Mutating an antibody against a Vagococcus fluvialis saccharopine dehydrogenase domain

The surface our antibody Fv covers is a patch of greasy strand residues beside a helix and loops, rimmed with lysine and arginine. It belongs to the saccharopine dehydrogenase NADP-binding domain-containing protein of Vagococcus fluvialis. Every structure and binding effect here is a computed estimate, still awaiting experimental confirmation.

Target: MKNKLLIIGGHGAVGSIILKDLIRKGIPESKIVIAGRNKEKMAAFIKKEKLAIDYLTLDIHQPVDKEVLKDIRMILMCIDQVGTEFVSELINLKIDYVDIYS

Starting Fv: VH: QVHLVQSGAEVKEPGSSVTVSCKASGGSFSNNPISWVRQAPGQGLEWMGGIFPMFDFTTSAQRFQGRVTFTADESTTTVYMDLSSLRSDDTAVYYCARGDEDDLYYLLSGSYEYLASWGQGTLVTVSS VL: EIVMTQSPATLSLSSGERATLSCRASRSVDNYLAWYQQKPGQAPRLLIYDASNLATGFSARFAGSGSGTEFTLTISSLQSEDSAIYYCQQGYEPQSWTFGQGTKVEIK

Computed backbone of the complex, before any changes:
Amino acid sequence: MKNKLLIIGGHGAVGSIILKDLIRKGIPESKIVIAGRNKEKMAAFIKKEKLAIDYLTLDIHQPVDKEVLKDIRMILMCIDQVGTEFVSELINLKIDYVDIYS
Amino acid sequence: QVHLVQSGAEVKEPGSSVTVSCKASGGSFSNNPISWVRQAPGQGLEWMGGIFPMFDFTTSAQRFQGRVTFTADESTTTVYMDLSSLRSDDTAVYYCARGDEDDLYYLLSGSYEYLASWGQGTLVTVSS
Amino acid sequence: EIVMTQSPATLSLSSGERATLSCRASRSVDNYLAWYQQKPGQAPRLLIYDASNLATGFSARFAGSGSGTEFTLTISSLQSEDSAIYYCQQGYEPQSWTFGQGTKVEIK
Repeated sequence: MKNKLLIIGGHGAVGSIILKDLIRKGIPESKIVIAGRNKEKMAAFIKKEKLAIDYLTLDIHQPVDKEVLKDIRMILMCIDQVGTEFVSELINLKIDYVDIYS
Repeated sequence: QVHLVQSGAEVKEPGSSVTVSCKASGGSFSNNPISWVRQAPGQGLEWMGGIFPMFDFTTSAQRFQGRVTFTADESTTTVYMDLSSLRSDDTAVYYCARGDEDDLYYLLSGSYEYLASWGQGTLVTVSS
Repeated sequence: EIVMTQSPATLSLSSGERATLSCRASRSVDNYLAWYQQKPGQAPRLLIYDASNLATGFSARFAGSGSGTEFTLTISSLQSEDSAIYYCQQGYEPQSWTFGQGTKVEIK
């Protein structure tokens, strides 16, 4: 069921501020997933902040694994990306996409 | 402009249930929570809970827990409030309401900490 | 839950006078405080959001101020169409919003 928000870079400087604001506004932690390349940094961030969110290891410069994104309704991009291949695959998966740098 | 149109007034017997519908138009439906607020005659406003359709996520105020259910139908942009085990002190006007839609993205600057748009209200009368 | 307490219960003033309505929160709600105007037989209307921002469609005669636990709604020159009940509401505590009990403003 597609009902989760994925925050790419949600453990970073900008992404963590947005993430905490969304939780304060009442977005359930169980519906939030963060993504990035560094599993250890994400796990440490979640533990330090005492959050009940999940994380994904994801490289936006690699082909999208459909199964990894199966429950994702919307992606919030919180890192400055280059290229459009990732966004094109999201359109095919009917995942809503928001980029804070555009 | 967001418009919320509710179903008509109802007269109910104690112990029965009621469903009030709220059809939203003029904005994004799934990514804006819709709240329910009731007002007994001559009384103030009471938040009952709501639904965030995008997340299929509902909340209810503690005093209604176990008696109220919220559902959403994205295909008709309609939310429903079901209140069961009705008693005479459930007589009230029931409002649906939601935050304002932002020019940017709803998650970043969405206005769901306050209720910018309100339905016209639905009077539910529970006879004694 | 956060209890919102409004005073006075009723404010009876002449046209042109300055109305001052108070709203107190039992715990800090930062600036997540809204005011609503409700006339008889109508749904509430959002009047003030984020403590001090005037909603579309209201005269600049209305002003909100305050933060934390103490908030004020001021009507600088009361007009007959301002006769209504005014409610404050905190939006700070997610999934547990509460309203004040209301202040009725009436014109003599």

H: and L: mark the antibody's heavy and light chains, each numbered sequentially; unprefixed residues are the target's. Each design mutates the incumbent, the best so far, and is compared with it.

1. H:Phe55 in CDR-H2 lies against Leu5, Ile27 and Lys31, hydrogen-bonding to the last through backbone, while L:Tyr92 in CDR-L3 grazes Arg24. What is your call on H:Phe55Asp with L:Tyr92Glu: keep, cut, or indifferent? Result: Cut; predicted binding worsens greatly, and no reliable pose emerges. Burying a carboxylate against leucine and isoleucine is probably costly, though either mutation could be responsible.

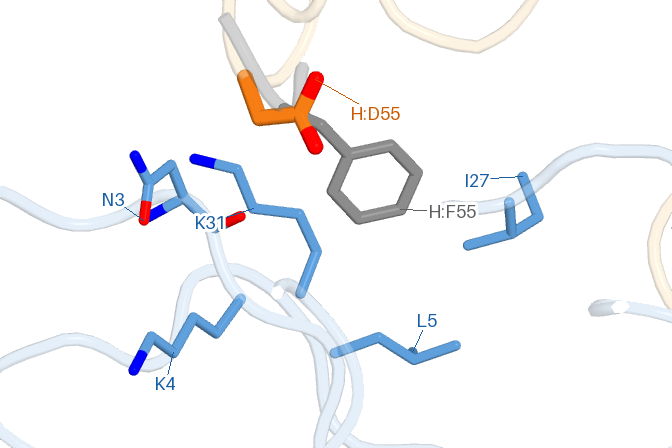
H:Phe55Asp laid onto the earlier pose near Leu5, Ile27 and Lys31, with the old side chain gray, the new one orange and target residues blue. The close-ups each come from a single predicted structure, whose polar contacts are dashed; the text follows the consensus of the predictions, so the two can differ.

2. H:Phe52 in CDR-H2 rests on Ile27, and H:Leu108 in CDR-H3 on Leu76. Does H:Phe52Lys with H:Leu108Pro enhance binding? Result: No, it sharply reduces predicted binding, leaving the placement uncertain. Lysine brings charge to a greasy contact and proline constrains the loop; either might do the damage.

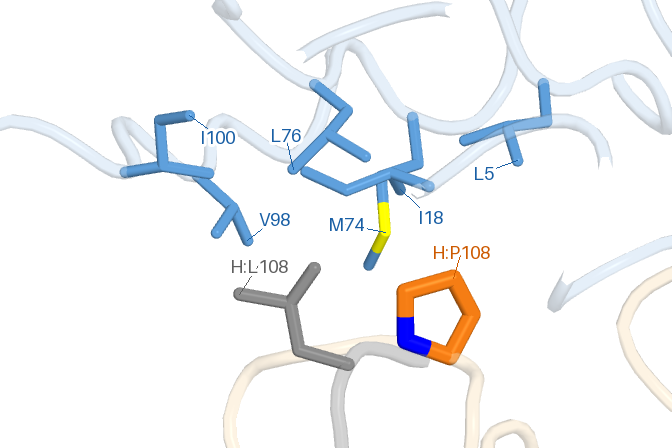
H:Leu108Pro laid onto the earlier pose near Ile18, Leu76 and Ile100.

3. H:Ser28 in CDR-H1 makes no lasting contact with the target. What does H:Ser28Thr do to binding? Result: It leaves predicted binding essentially unchanged, so the incumbent stays. Threonine also makes no lasting contact, and its extra methyl presumably has nothing to meet.

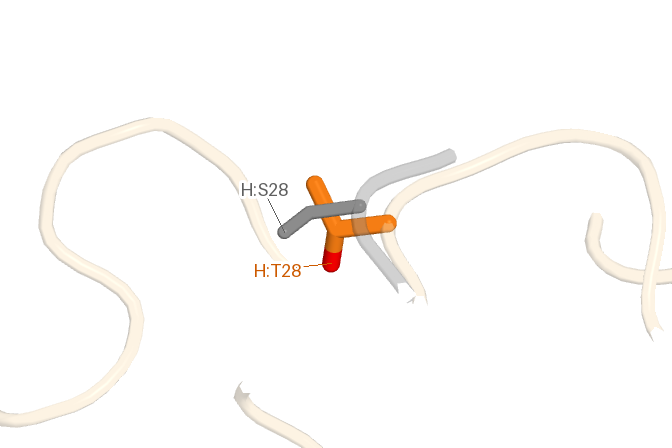
H:Ser28Thr, with no target residue close enough to draw.

4. In CDR-H3, H:Tyr106 has no steady partner, while H:Tyr112 leans on Lys25. Would you say H:Tyr106Glu with H:Tyr112Arg raises binding? Result: It doesn't; predicted binding falls steeply, without a trustworthy pose. Arginine may repel the lysine that the ring accommodated, or glutamate may unsettle the loop.

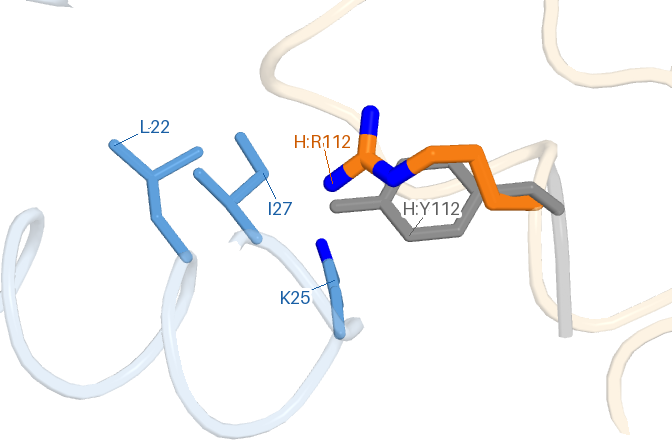
H:Tyr112Arg with Leu22, Lys25 and Ile27.

5. H:Phe57 in CDR-H2 sits against Pro28, and H:Glu113 in CDR-H3 forms a salt bridge with Arg24. Keep, cut, or indifferent on H:Phe57Tyr with H:Glu113Lys? Result: Cut; computed binding is far worse, and the complex cannot be placed reliably. Reversing the charge opposite Arg24 is the likelier culprit, but the added hydroxyl is not tested alone.

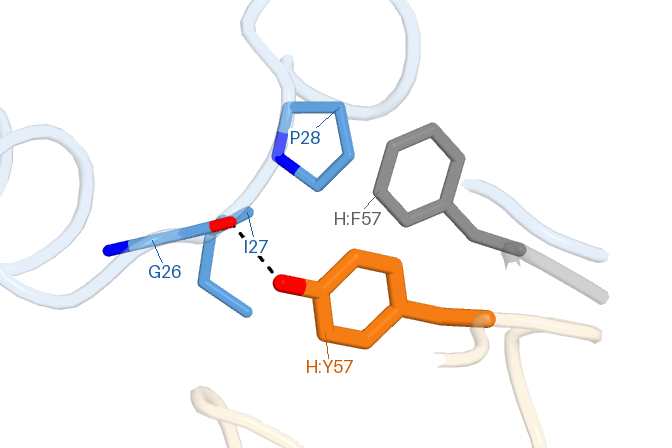
H:Phe57Tyr with Gly26, Ile27 and Pro28.

6. Return to H:Phe55, against Leu5, Ile27 and Lys31, and add H:Gly110 in CDR-H3, which brushes Lys25. Does H:Phe55Trp with H:Gly110Gln enhance binding? Result: No, it reduces predicted binding. Tryptophan keeps Leu5 and the backbone bond and reaches Asn3, Lys4, Arg73 and Met74, but leaves Ile27; glutamine finds no steady partner. The larger ring may fit poorly, or the loop may need glycine's flexibility.

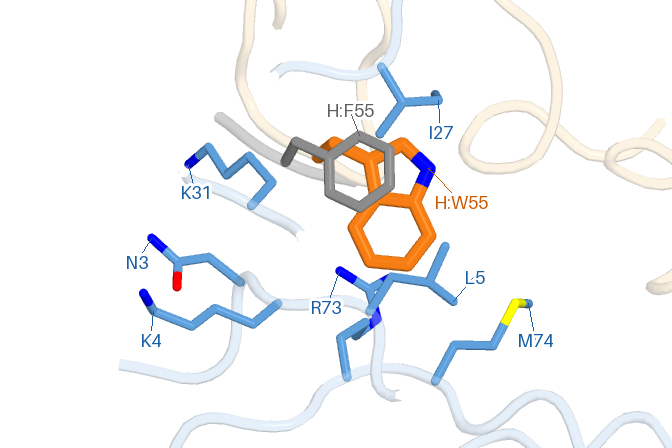
H:Phe55Trp among Asn3, Lys4, Leu5, Ile27, Lys31, Arg73 and Met74.

7. In CDR-L3, L:Gly91 only skims Arg24, and L:Glu93 has no stable target contact. What do L:Gly91Leu and L:Glu93Asp do to binding? Result: Together they enhance predicted binding and give us a new incumbent. Their own contacts hardly change. Elsewhere, H:Phe57 gains Ile27, H:Leu104 meets Asp96 and H:Tyr105 hydrogen-bonds to the Asp99 backbone, while H:Phe55 stops packing against Lys31. The pair may subtly reseat the heavy-chain loops.

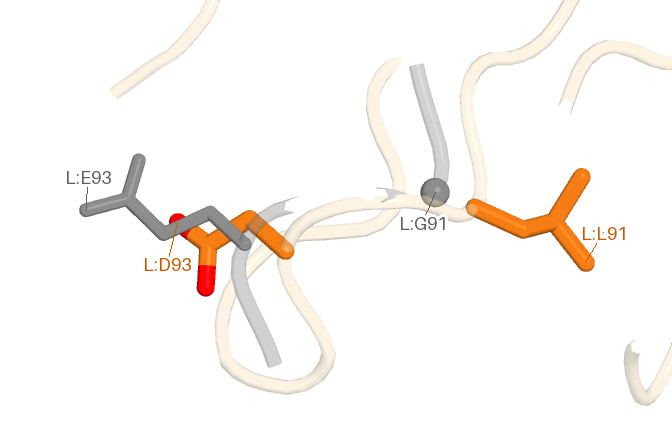
L:Gly91Leu and L:Glu93Asp, with no target residue near enough to show.

8. L:Pro94 in CDR-L3 nestles against Lys25 and Gly26. Does L:Pro94Glu raise binding? Result: It doesn't; it greatly lowers predicted binding, and no dependable pose remains. An acid looks attractive beside lysine, but proline's compact, rigid ring probably matters more where the target's helix gives way to a loop.

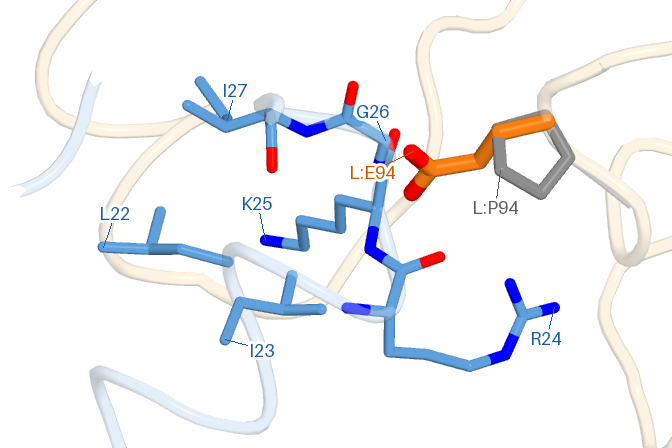
L:Pro94Glu laid onto the earlier pose near Arg24, Lys25 and Gly26.

9. H:Ser30 in CDR-H1 hydrogen-bonds to Arg73, and H:Asp56 in CDR-H2 lightly touches Asn3 and Lys31. Your call on H:Ser30Leu with H:Asp56Glu: keep, cut, or indifferent? Result: Cut; modelled binding worsens greatly. Leucine merely grazes Arg73, glutamate reaches Met1, and H:Phe57 loses Ile27. Removing the hydrogen-bonding hydroxyl plausibly contributes, although the longer acid may share the blame.

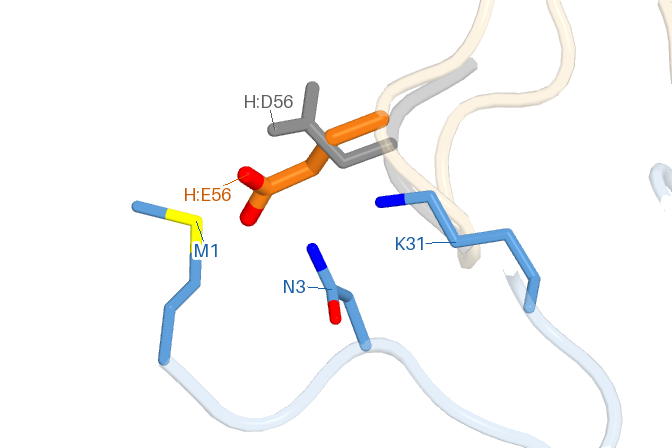
H:Asp56Glu with Met1, Asn3 and Lys31.

10. L:Tyr32 in CDR-L1 lies along Arg24, which L:Tyr92 just brushes. Does L:Tyr32Arg with L:Tyr92Met enhance binding? Result: No, predicted binding is reduced. The arginine only skims Lys25, and methionine remains marginal at Arg24. A ring likely suits this positive rim better than another positive charge.

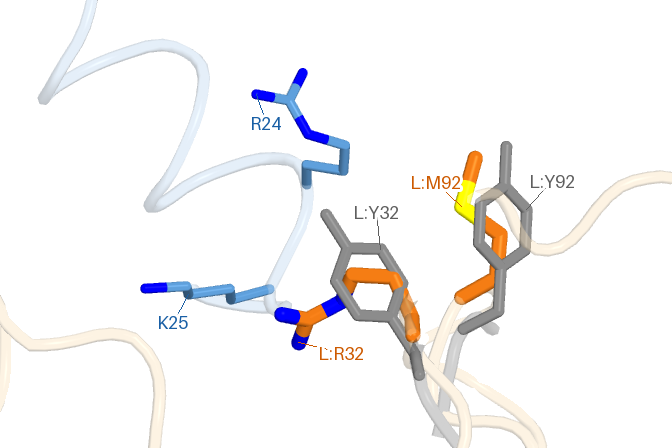
L:Tyr32Arg and L:Tyr92Met beside Arg24 and Lys25.

11. H:Leu107 in CDR-H3 contacts Leu22 and Met74 and makes a backbone hydrogen bond with Lys25. What does H:Leu107Tyr do to binding? Result: It impairs predicted binding. Tyrosine retains Leu22 and Met74 and adds Ile27, but loses that bond. Among other shifts, H:Phe57 leaves Ile27 and H:Leu104 leaves Asp96. The site seems sized for leucine, so a longer, more polar side chain may displace its neighbors.

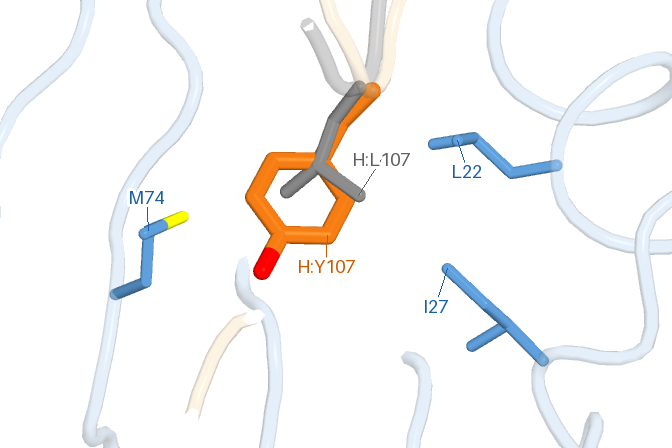
H:Leu107Tyr among Leu22, Ile27 and Met74.

12. H:Leu108 now touches Ile18, Leu76 and Ile100, while L:Pro94 meets Lys25 and Gly26. Would you say H:Leu108His with L:Pro94Phe raises binding? Result: It doesn't; it lowers computed binding. Histidine loses Leu76, phenylalanine trades Lys25 for Ile23, and H:Phe55 loses its backbone bond to Lys31. A polar ring in a greasy hollow and the loss of proline are both plausible causes.

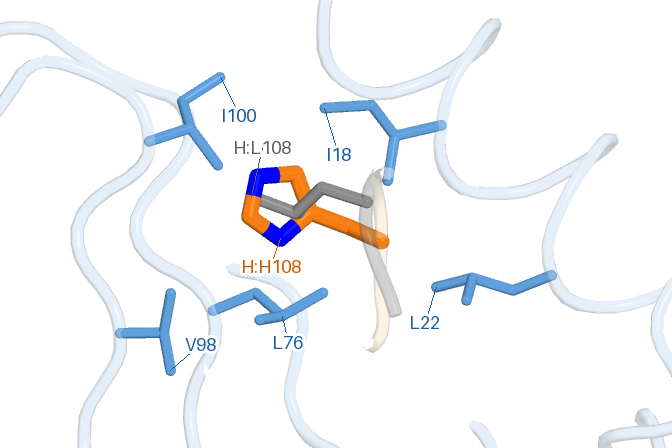
H:Leu108His near Ile18, Leu76 and Ile100.

13. H:Phe55 currently contacts Lys4, Leu5 and Ile27, with its backbone bond to Lys31, and L:Pro94 still adjoins Lys25 and Gly26. Keep, cut, or indifferent on H:Phe55Tyr with L:Pro94Glu? Result: Cut; predicted binding worsens drastically, with no credible pose. L:Pro94Glu does this alone in design 8, so we learn little about the tyrosine.

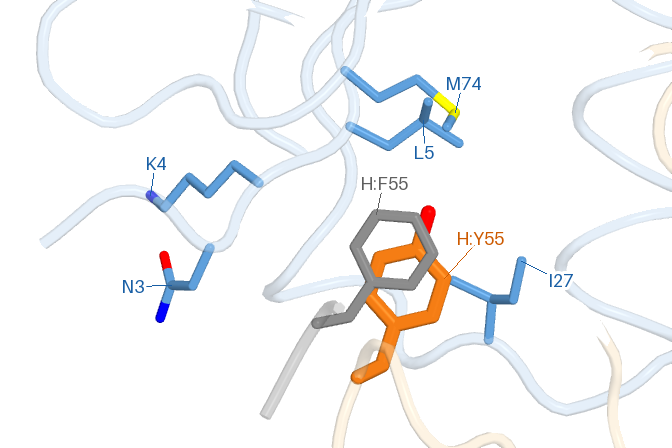
H:Phe55Tyr with Lys4, Leu5, Ile27 and Met74.

14. H:Pro53 in CDR-H2 holds no steady contact with the target. Does H:Pro53Ile enhance binding? Result: Yes, it enhances predicted binding, and this design becomes the incumbent. Isoleucine has no steady contact either, but H:Phe55 gains Met74 while H:Phe52 loses Ile27. Releasing proline's backbone constraint may let the loop settle differently; the contacts alone don't explain the gain.

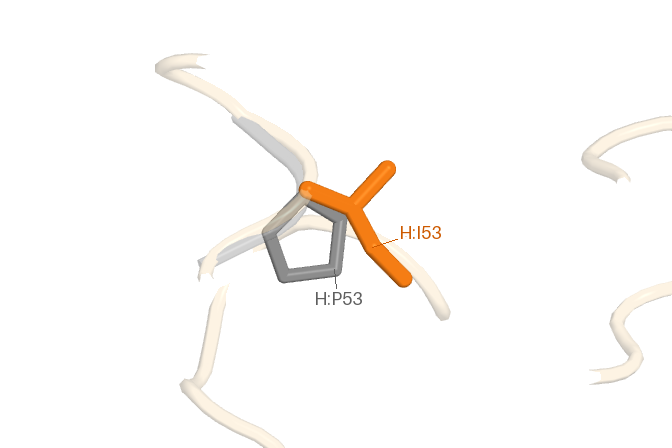
H:Pro53Ile, with no target residue within drawing distance.

15. H:Asn31 in CDR-H1 grazes Arg73; H:Tyr105 in CDR-H3 lies against Val98 and Asp99 and hydrogen-bonds to the latter's backbone. What do H:Asn31Lys and H:Tyr105Thr do to binding? Result: They enhance predicted binding, and both are carried forward. H:Lys31 forms a salt bridge with Asp96, while threonine retains only Val98. H:Phe57 gains the target's Lys31, and H:Phe55 leaves Ile27. The new charge pair is an appealing explanation, but neither mutation is isolated.

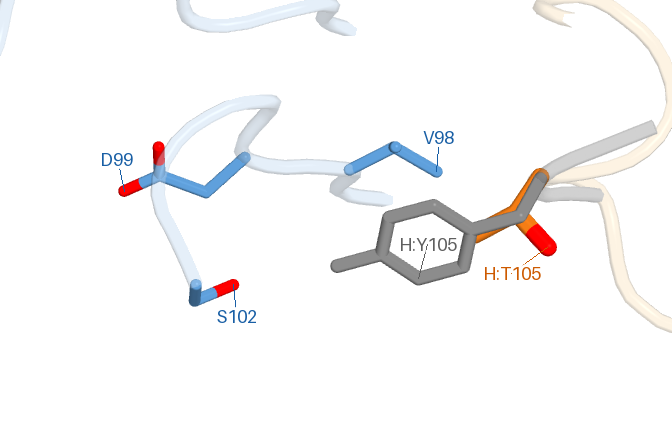
H:Tyr105Thr near Val98, Asp99 and Ser102.

16. H:Thr105 rests on Val98, and H:Leu107 touches Met74 while keeping its backbone bond with Lys25. Does H:Thr105Tyr with H:Leu107Arg raise binding? Result: It doesn't; predicted binding drops steeply. Arginine finds no steady contact, tyrosine moves to Ile18 and Leu22, and H:Leu108 loses Leu76. Since earlier incumbents tolerate H:Tyr105, the likelier cause is a long, charged side chain at a site suited to leucine.

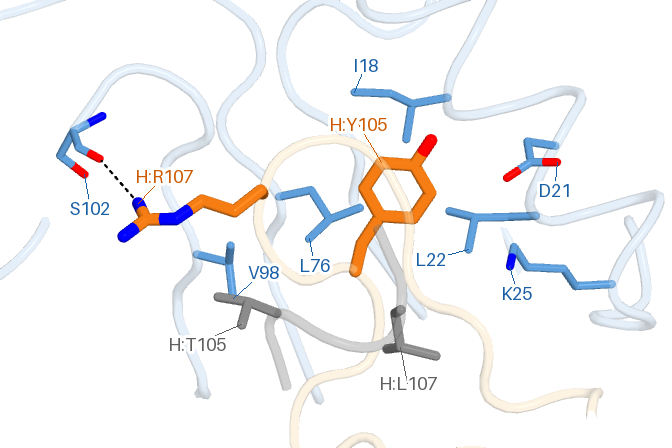
H:Thr105Tyr and H:Leu107Arg near Ile18, Leu22, Lys25, Leu76 and Val98.

The overall best is design 15, carrying H:Asn31Lys, H:Pro53Ile, H:Tyr105Thr, L:Gly91Leu and L:Glu93Asp. It has a confidently modelled interface and is predicted to bind far better than the starting Fv.

Final sequence: VH: QVHLVQSGAEVKEPGSSVTVSCKASGGSFSKNPISWVRQAPGQGLEWMGGIFIMFDFTTSAQRFQGRVTFTADESTTTVYMDLSSLRSDDTAVYYCARGDEDDLTYLLSGSYEYLASWGQGTLVTVSS VL: EIVMTQSPATLSLSSGERATLSCRASRSVDNYLAWYQQKPGQAPRLLIYDASNLATGFSARFAGSGSGTEFTLTISSLQSEDSAIYYCQQLYDPQSWTFGQGTKVEIK

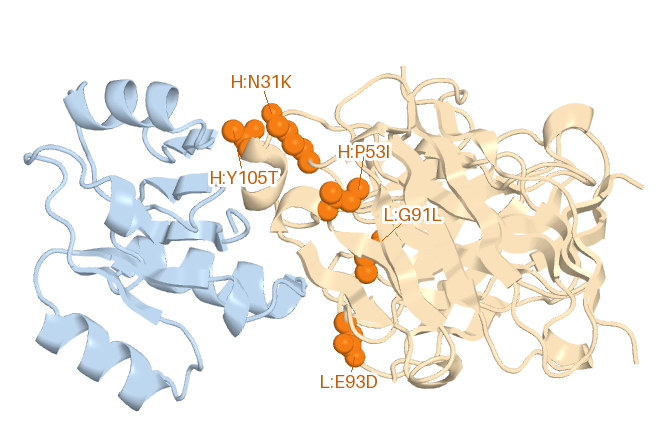
The whole final complex, with the target pale blue, the binder pale orange and side chains that differ from the start as orange spheres.

So what does this target want? The predictions favor nonpolar side chains over its strands: H:Phe55 against Lys4, Leu5 and Met74, H:Met54, H:Leu104 and H:Leu107 around Met74, and H:Leu108 on Leu76. H:Phe57 covers Ile27 and Pro28, and the small H:Thr105 suffices at Val98.

At the positive rim, they favor aromatic rings, with L:Tyr32 and L:Tyr92 at Arg24 and H:Tyr112 at Lys25, plus the compact L:Pro94 beside Gly26. Backbone hydrogen bonds secure Arg24, Lys25 and Lys31, while H:Lys31 supplies a positive partner for Asp96. Loop positions with little direct contact, H:Ile53 and the pair L:Leu91 and L:Asp93, also seem to help.

The predictions disfavor tyrosine at H:107 and glutamate at L:94, each tested alone. With less certainty, because those mutations come in pairs, they argue against charged or polar groups in the greasy patch, a bulkier ring at H:55, and positive charges facing Arg24 and Lys25.